# A minibinder for an RpiB/LacA/LacB family sugar-phosphate isomerase

Our target was an RpiB/LacA/LacB family sugar-phosphate isomerase from Bacteria candidate phyla.

The target sequence: MIYLASDHAGFNLKEIAKQFLDFLEVNYTDLGTDGDEPVDYPDYAKKLVKKMNPKKDKGILFCGTGGGMCVMANRYKGIRAIVGNNEHEVILGRAHNDVNVLCLGGRLTGEKDAKKMIKIFLDTQFLGDNKYKRRIKKLDLK

The starting binder: SEEEKEDAEETLKSLLKMMGETKESKDISDDTLKFIAKFLGQQILQDLKEHGVDPKLTKEAENFLKEYQ

A model of the two together, with the target as the first chain:
Amino acid sequence: MIYLASDHAGFNLKEIAKQFLDFLEVNYTDLGTDGDEPVDYPDYAKKLVKKMNPKKDKGILFCGTGGGMCVMANRYKGIRAIVGNNEHEVILGRAHNDVNVLCLGGRLTGEKDAKKMIKIFLDTQFLGDNKYKRRIKKLDLK
Amino acid sequence: SEEEKEDAEETLKSLLKMMGETKESKDISDDTLKFIAKFLGQQILQDLKEHGVDPKLTKEAENFLKEYQ
């Protein structure tokens, strides 16, 4: 399952992403926010990661820069979030690090680049090498 | 080192498996697959050459990746 959430600064980019996912015929669940009224981004990052099964689901978080959403999401066990700045970073995040949450900045990322990164995020598989699996296990150690 | 050679070989096998499974998927566009293959494939080939992996294996990888150019 694909989950989406945003704060007010990321709301418009989230709505564009929903239209793109509709075009791709990809099912998703939008967890809010629903407009441009100011909200606190950590609440929406928390809402999304709590809904996710980190082993099966993917999440996309939208705020002003993507950074705050990423910081908050990564506080949860099993969540591996990155800020998407370009397609290559998203490919490597997926392929090497089994990234399951993509964070996008509505103030930094145009529609075309966001759609490319989302498509790459959905389509790139984790390589699954023993070295990458070993490294990922260390992320979840207490 | 032998460890670096094994890592490079394992990574190549994983990419080839990923590319094969992706090619069979109806949900992934050819353009997206080509972009992923080009980017990851070039990095993996460079690693194979730098670590002195079997030239036959490197050649097979080069031939496979040409399909995605």

None of these binders was made or assayed, so every structure and binding effect here is a prediction.

## The middle of helix 2

The first variant combined F39Y and L40I, and the calculation disfavored it relative to the starting design. On the binder's second helix, Phe39 had rested against the target's His88, Ile91 and Leu92, and Leu40 against Ile91 and Ala95. A new hydroxyl or a different branching pattern may have suited this largely nonpolar patch poorly, but the variant could not be placed reliably.

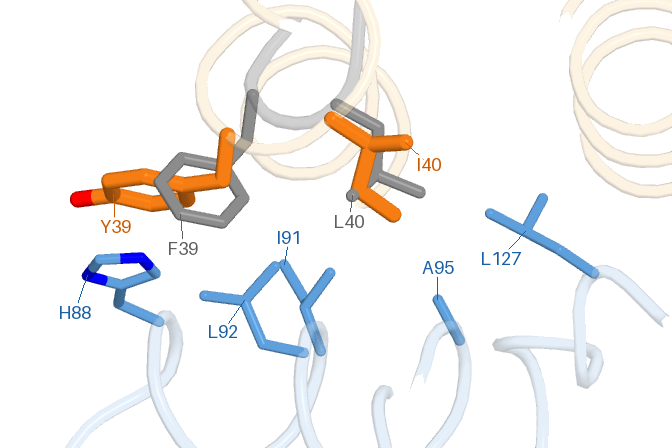
F39Y and L40I near target His88, Ile91, Leu92 and Ala95, with old side chains gray, new ones orange and target residues blue. These views use one predicted model apiece and draw its polar contacts as dashes; the description keeps to bonds found in a majority of the models.

One turn back along the helix, F35R gave a predicted loss. The binder's Phe35 had touched target Glu87, His88, Ile91 and Ile120. You might expect arginine to pair with the glutamate, but no dependable pose emerged. Perhaps a charge was too costly beside the isoleucines.

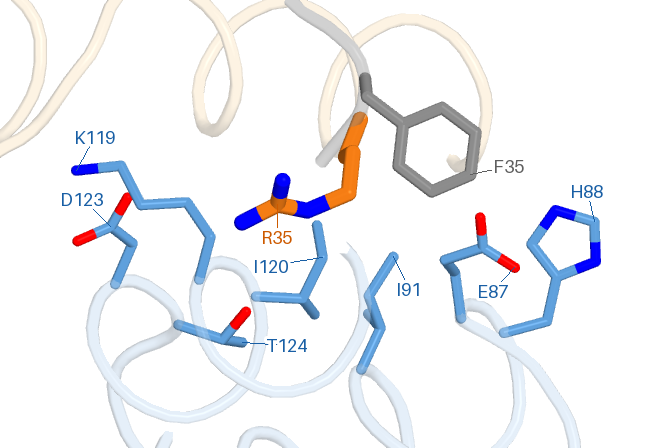
F35R, overlaid on the earlier design's pose, near target Glu87, His88, Ile91 and Ile120.

With F39V and Q43E, the modelled interface improved, and this variant became the current lead. Binder Val39 reached target His88, Ile91 and Leu92 just as the ring had, so those contacts did not require an aromatic. Binder Glu43 grazed target Leu92, as glutamine had, and now His96 too. Either mutation could have supplied the gain.

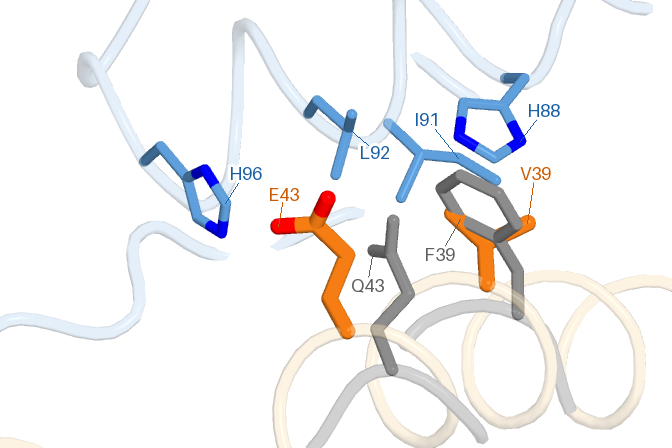
F39V and Q43E beside target His88, Ile91, Leu92 and His96.

Next came E10L on helix 1 and I36F on helix 2, for a large predicted loss. Binder Glu10 had hydrogen-bonded to target Asn130, while binder Ile36 had nestled against target Ile91, Asp123 and Thr124. Leucine's side chain cannot form hydrogen bonds, and phenylalanine may have been too bulky, though without a trustworthy pose both explanations remained guesses.

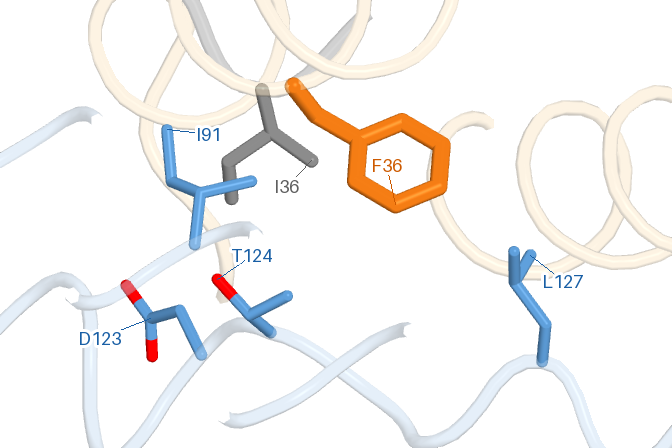
I36F, overlaid on the earlier design's pose, near target Ile91, Asp123 and Thr124.

The pair T32S and E43D was favored by the calculation, and both joined the current lead. Binder Ser32 kept threonine's contact with target Asp123 and added a hydrogen bond to it. Binder Asp43 turned a glancing contact with target His96 into a hydrogen bond, and binder Asp7 gained a salt bridge to target Arg134. The smaller side chains may have positioned their polar groups better.

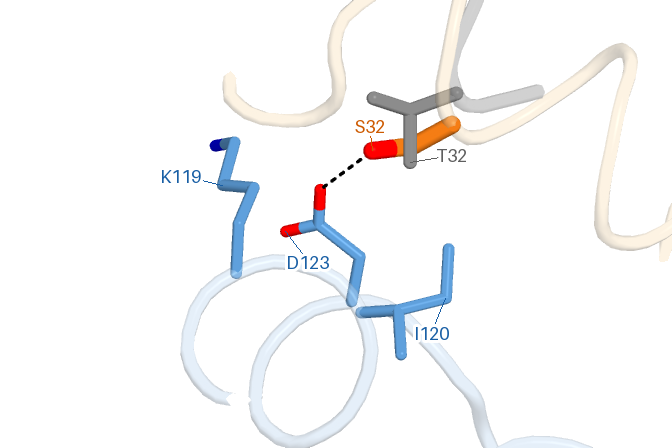
T32S beside target Lys119, Ile120 and Asp123.

## The connecting loop and its neighbors

When L15V and I28F came together, the modelled interface deteriorated. On helix 1, Val15 still met target Leu127, but in the binder's loop, Phe28 found no stable partner where isoleucine had touched target Asp123. Binder Ser14 and Met18 also lost some packing, which new polar contacts apparently did not offset.

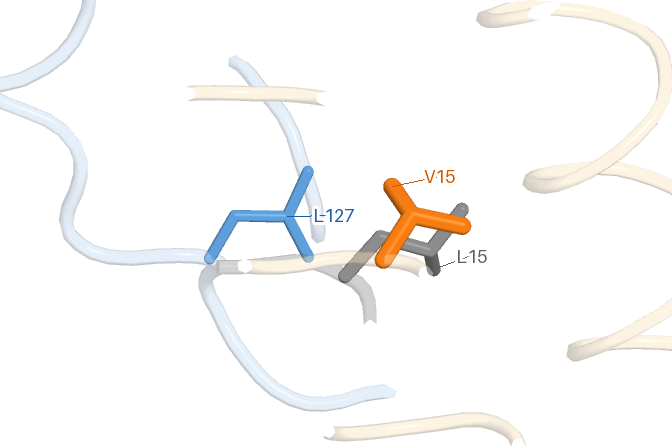
L15V next to target Leu127.

The calculation disfavored I28A with S32T. Binder Ala28, perhaps too short, lost touch with target Asp123. Binder Thr32 lay against target Lys119 and Ile120, without serine's hydrogen bond to Asp123. That target aspartate also acquired a like-charged neighbor in binder Asp30, so there were several possible causes.

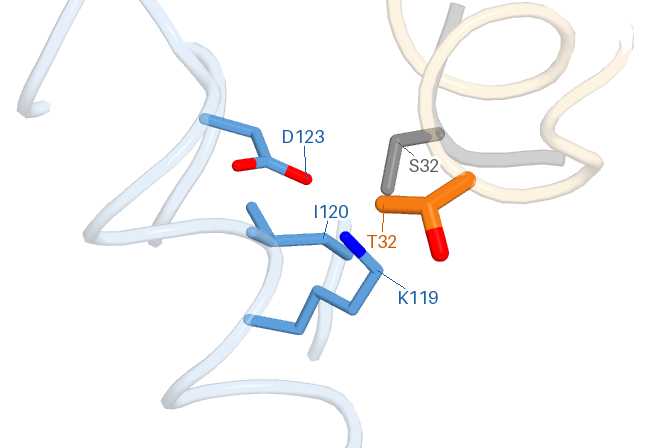
S32T with target Lys119, Ile120 and Asp123.

Introducing I28Y and F35Y brought a predicted loss. Binder residue 28 traded target Asp123 for Lys119, while Tyr35 kept phenylalanine's contacts with target Glu87 and Ile91. Farther away, binder Asp7 lost its salt bridge and helix 1 shed some packing, hinting that the added bulk had shifted the binder.

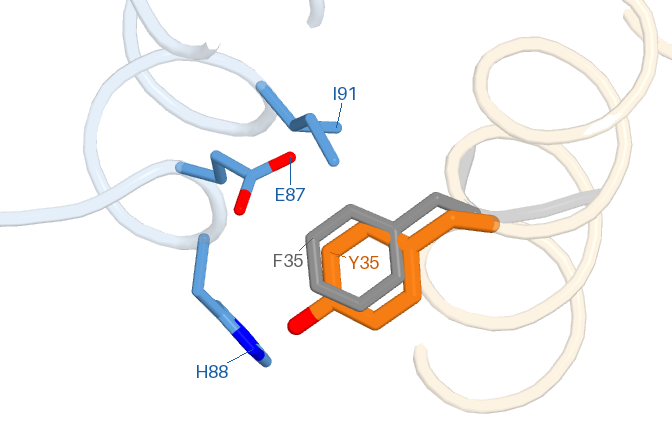
F35Y beside target Glu87, His88 and Ile91.

On its own, I28V produced a predicted gain and was carried forward. Valine touched target Asp123 as isoleucine had, so the contacts did not explain the difference. Notice, though, that of the residues tried at this loop position, only these beta-branched ones held that contact.

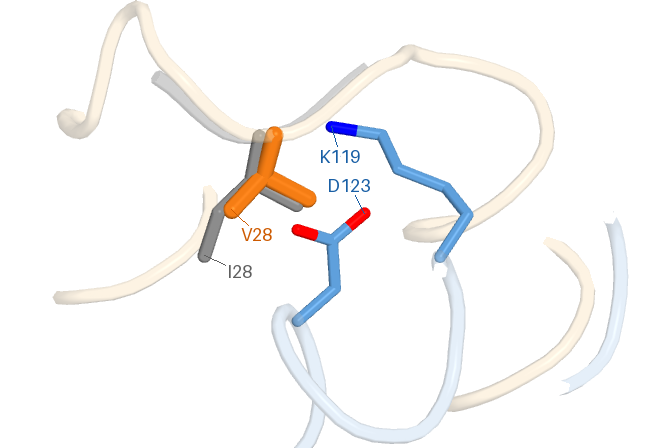
I28V near target Lys119 and Asp123.

## Helix 1 along the target's loop

The single mutation S14A was strongly disfavored by the calculation. Binder Ser14 had sat against target Leu127 and Asp129. Alanine kept Leu127 and made a backbone hydrogen bond to target Gln125, while binder Glu10 lost its bond to the backbone of target Asn130. In this variant, removing a hydroxyl seemed to reseat the helix.

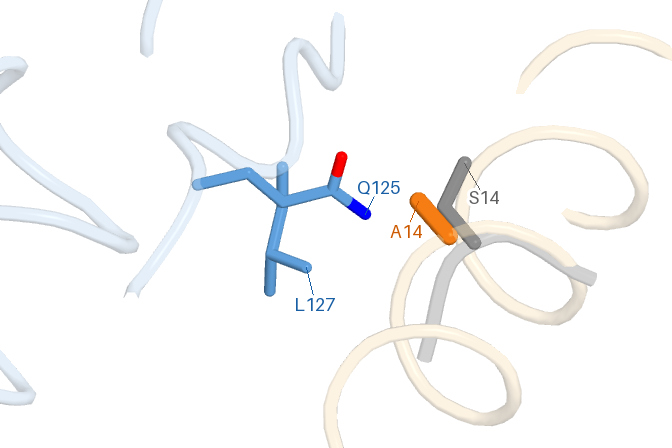
S14A near target Gln125 and Leu127, with the old binder overlaid on the new pose.

With M18P and E21Y, the modelled interface deteriorated sharply. Binder Met18 had lain across target Gln125 and Leu127, whereas Glu21 had only brushed Gln125. The variant's placement was uncertain. Proline, which lacks the backbone hydrogen a helix uses, was the natural suspect, but the tyrosine could not be cleared.

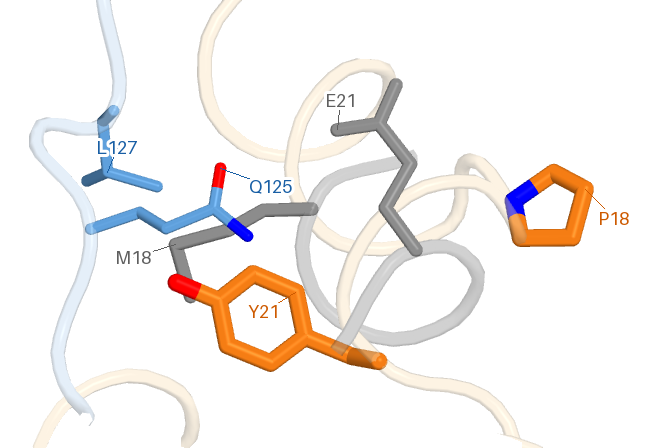
M18P and E21Y, overlaid on the earlier design's pose, near target Gln125 and Leu127.

Then E10Q, alone, gave a large predicted loss. Binder Glu10 had contacted target Asp129 and hydrogen-bonded to both the backbone and side chain of Asn130; glutamine merely skimmed Asp129. Removing a negative charge near an aspartate might sound helpful, but the carboxylate was probably worth more as a hydrogen-bond acceptor.

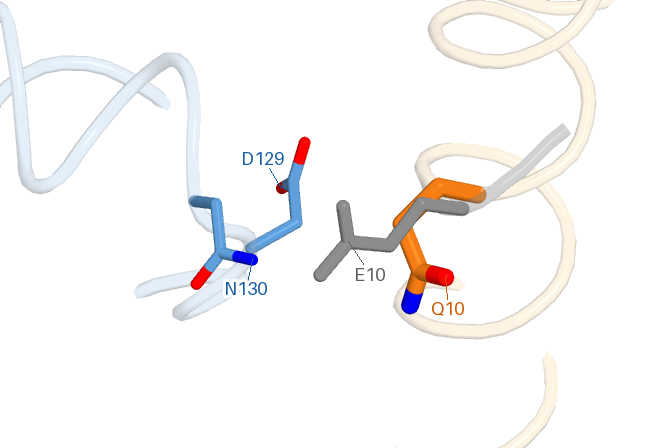
E10Q beside target Asp129 and Asn130.

## The first turns of helix 2

S32T returned by itself and was disfavored by the calculation. Binder Thr32 still touched target Asp123 but no longer hydrogen-bonded to it. Serine and threonine both carry a hydroxyl, so the extra methyl group may have turned it away from its partner.

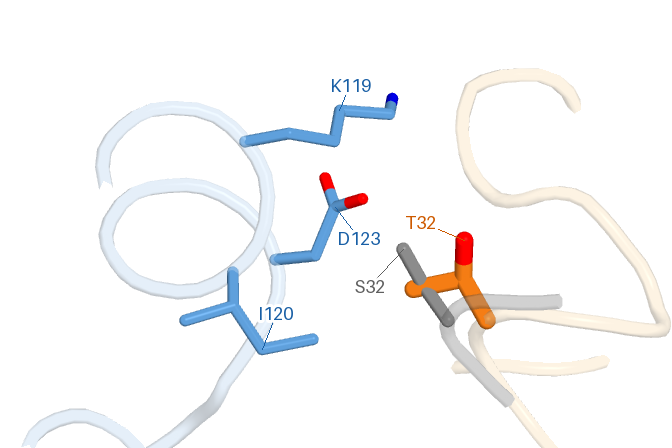
S32T near target Lys119, Ile120 and Asp123.

F35L improved the modelled interface and entered the current lead. Binder Leu35 met target Glu87 and Ile91, just as phenylalanine had, leaving no obvious explanation in the contacts. A preference for a compact nonpolar side chain would fit the arginine and tyrosine variants too.

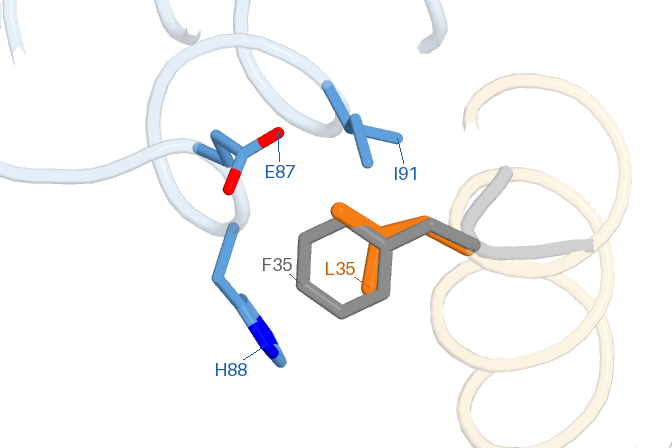
F35L beside target Glu87, His88 and Ile91.

## Polar positions on both helices

Combining T22F with D43E led to a predicted loss. On helix 1, Phe22 replaced threonine's hydrogen bond to target Gln125 with simple packing, while on helix 2, Glu43 preserved the bond to target His96. Binder Glu10 also lost its bond to the side chain of target Asn130, and binder Leu15 left target Leu127. The missing hydrogen bonds may have mattered, but neither mutation was tested alone.

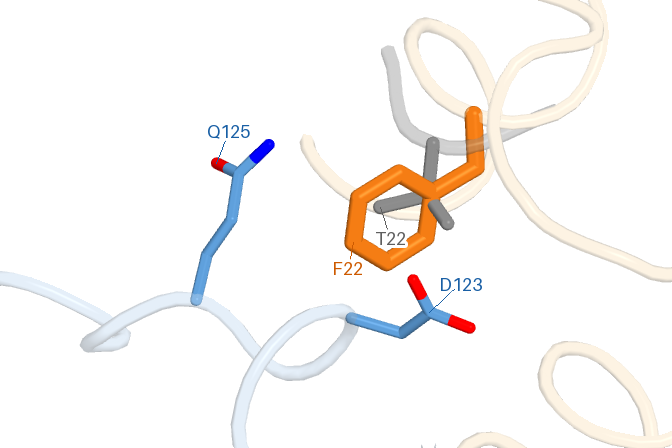
T22F near target Asp123 and Gln125.

For T11Y with V39S, the predicted loss was large. Binder Thr11 had hydrogen-bonded to target Asp129, and binder Val39 had covered target His88, Ile91 and Leu92. No reliable arrangement was found for the variant. Plausibly, tyrosine crowded a small polar site, or serine left the nonpolar patch poorly covered.

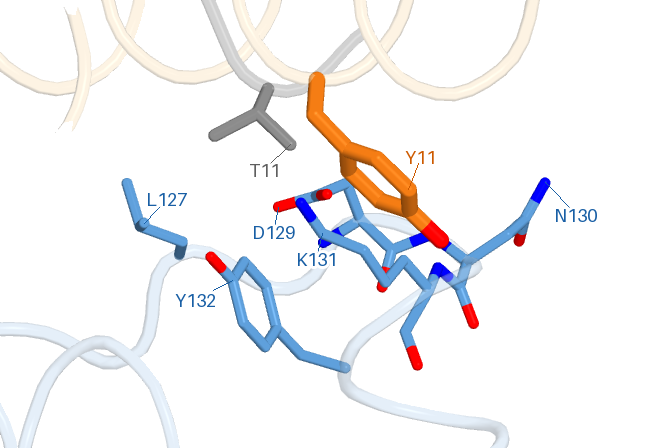
T11Y, overlaid on the earlier design's pose, near target Leu127, Asp129 and Lys131.

S14A appeared again, now with D47E, and the calculation favored the pair, so both were kept. This time binder Ala14 retained serine's contacts with target Leu127 and Asp129. On helix 2, Glu47 formed a salt bridge to target Lys131, as aspartate had. Why the reversal? Glutamate's longer reach might have helped, but the current lead had also acquired Leu35 in the meantime, and the contacts did not settle it.

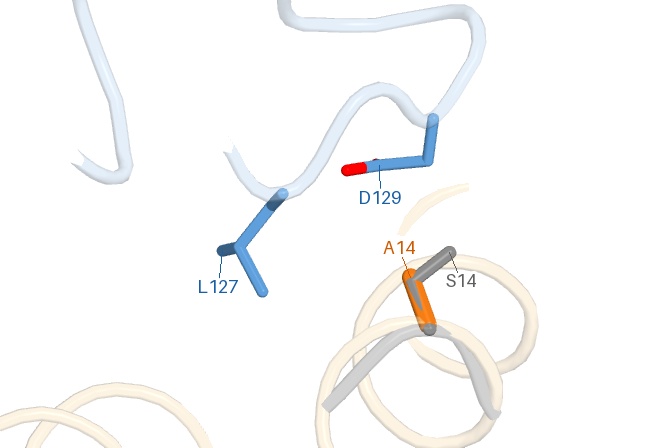
S14A beside target Leu127 and Asp129.

D30E left the modelled interface essentially unchanged and was not adopted. Early in the binder's helix 2, neither aspartate nor glutamate made lasting contact with the target in this background, which probably made the extra length irrelevant.

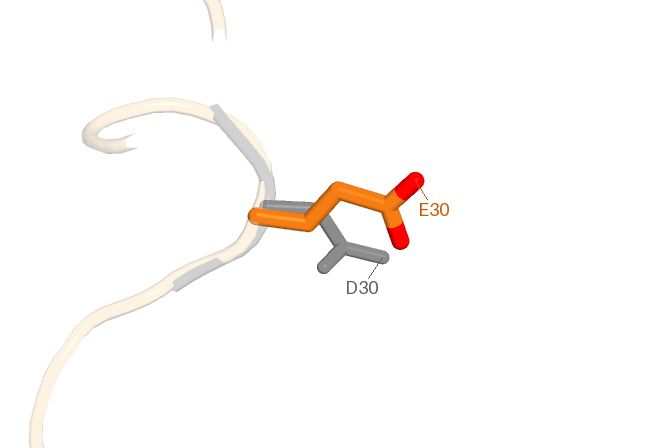
D30E, with no target residue close enough to be drawn.

## The interface as a whole

The best design carried S14A, I28V, T32S, F35L, F39V, Q43D and D47E, a large predicted gain over the start.

Its sequence was: SEEEKEDAEETLKALLKMMGETKESKDVSDDSLKLIAKVLGQDILQELKEHGVDPKLTKEAENFLKEYQ

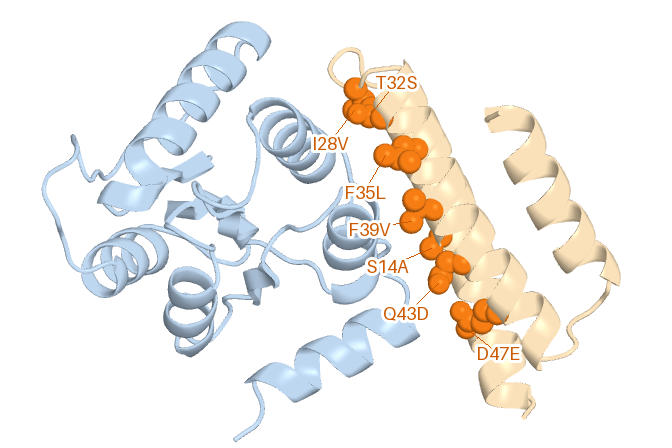
The final complex, with the target pale blue, the binder pale orange and side chains that differ from the start as orange spheres.

So what did this target want? On helix 2, the predictions favored aliphatic side chains, with binder Leu35, Ile36, Val39 and Leu40 gathered around target Ile91. Polar partners flanked them: binder Ser32 for target Asp123, Asp43 for His96 and Glu47 for Lys131. In the binder's loop, compact Val28 was preferred, and the backbone of Asp27 bonded to target Lys119.

On helix 1, the clearest predicted requirement was a glutamate at position 10, facing target Asn130. Binder Asp7 paired with target Arg134, and the hydroxyl-bearing Thr11 and Thr22 bonded to target Asp129 and Gln125. Between them, nonpolar Ala14, Leu15 and Met18 surrounded target Leu127, although the alanine was favored only in the design that also held Leu35 and Glu47.

The predictions argued directly against glutamine at binder position 10, threonine at 32 and arginine at 35. More tentatively, because those mutations came in pairs, they discouraged proline at 18, serine at 39, alanine at 28 and aromatic rings at 11, 22, 28 or 36.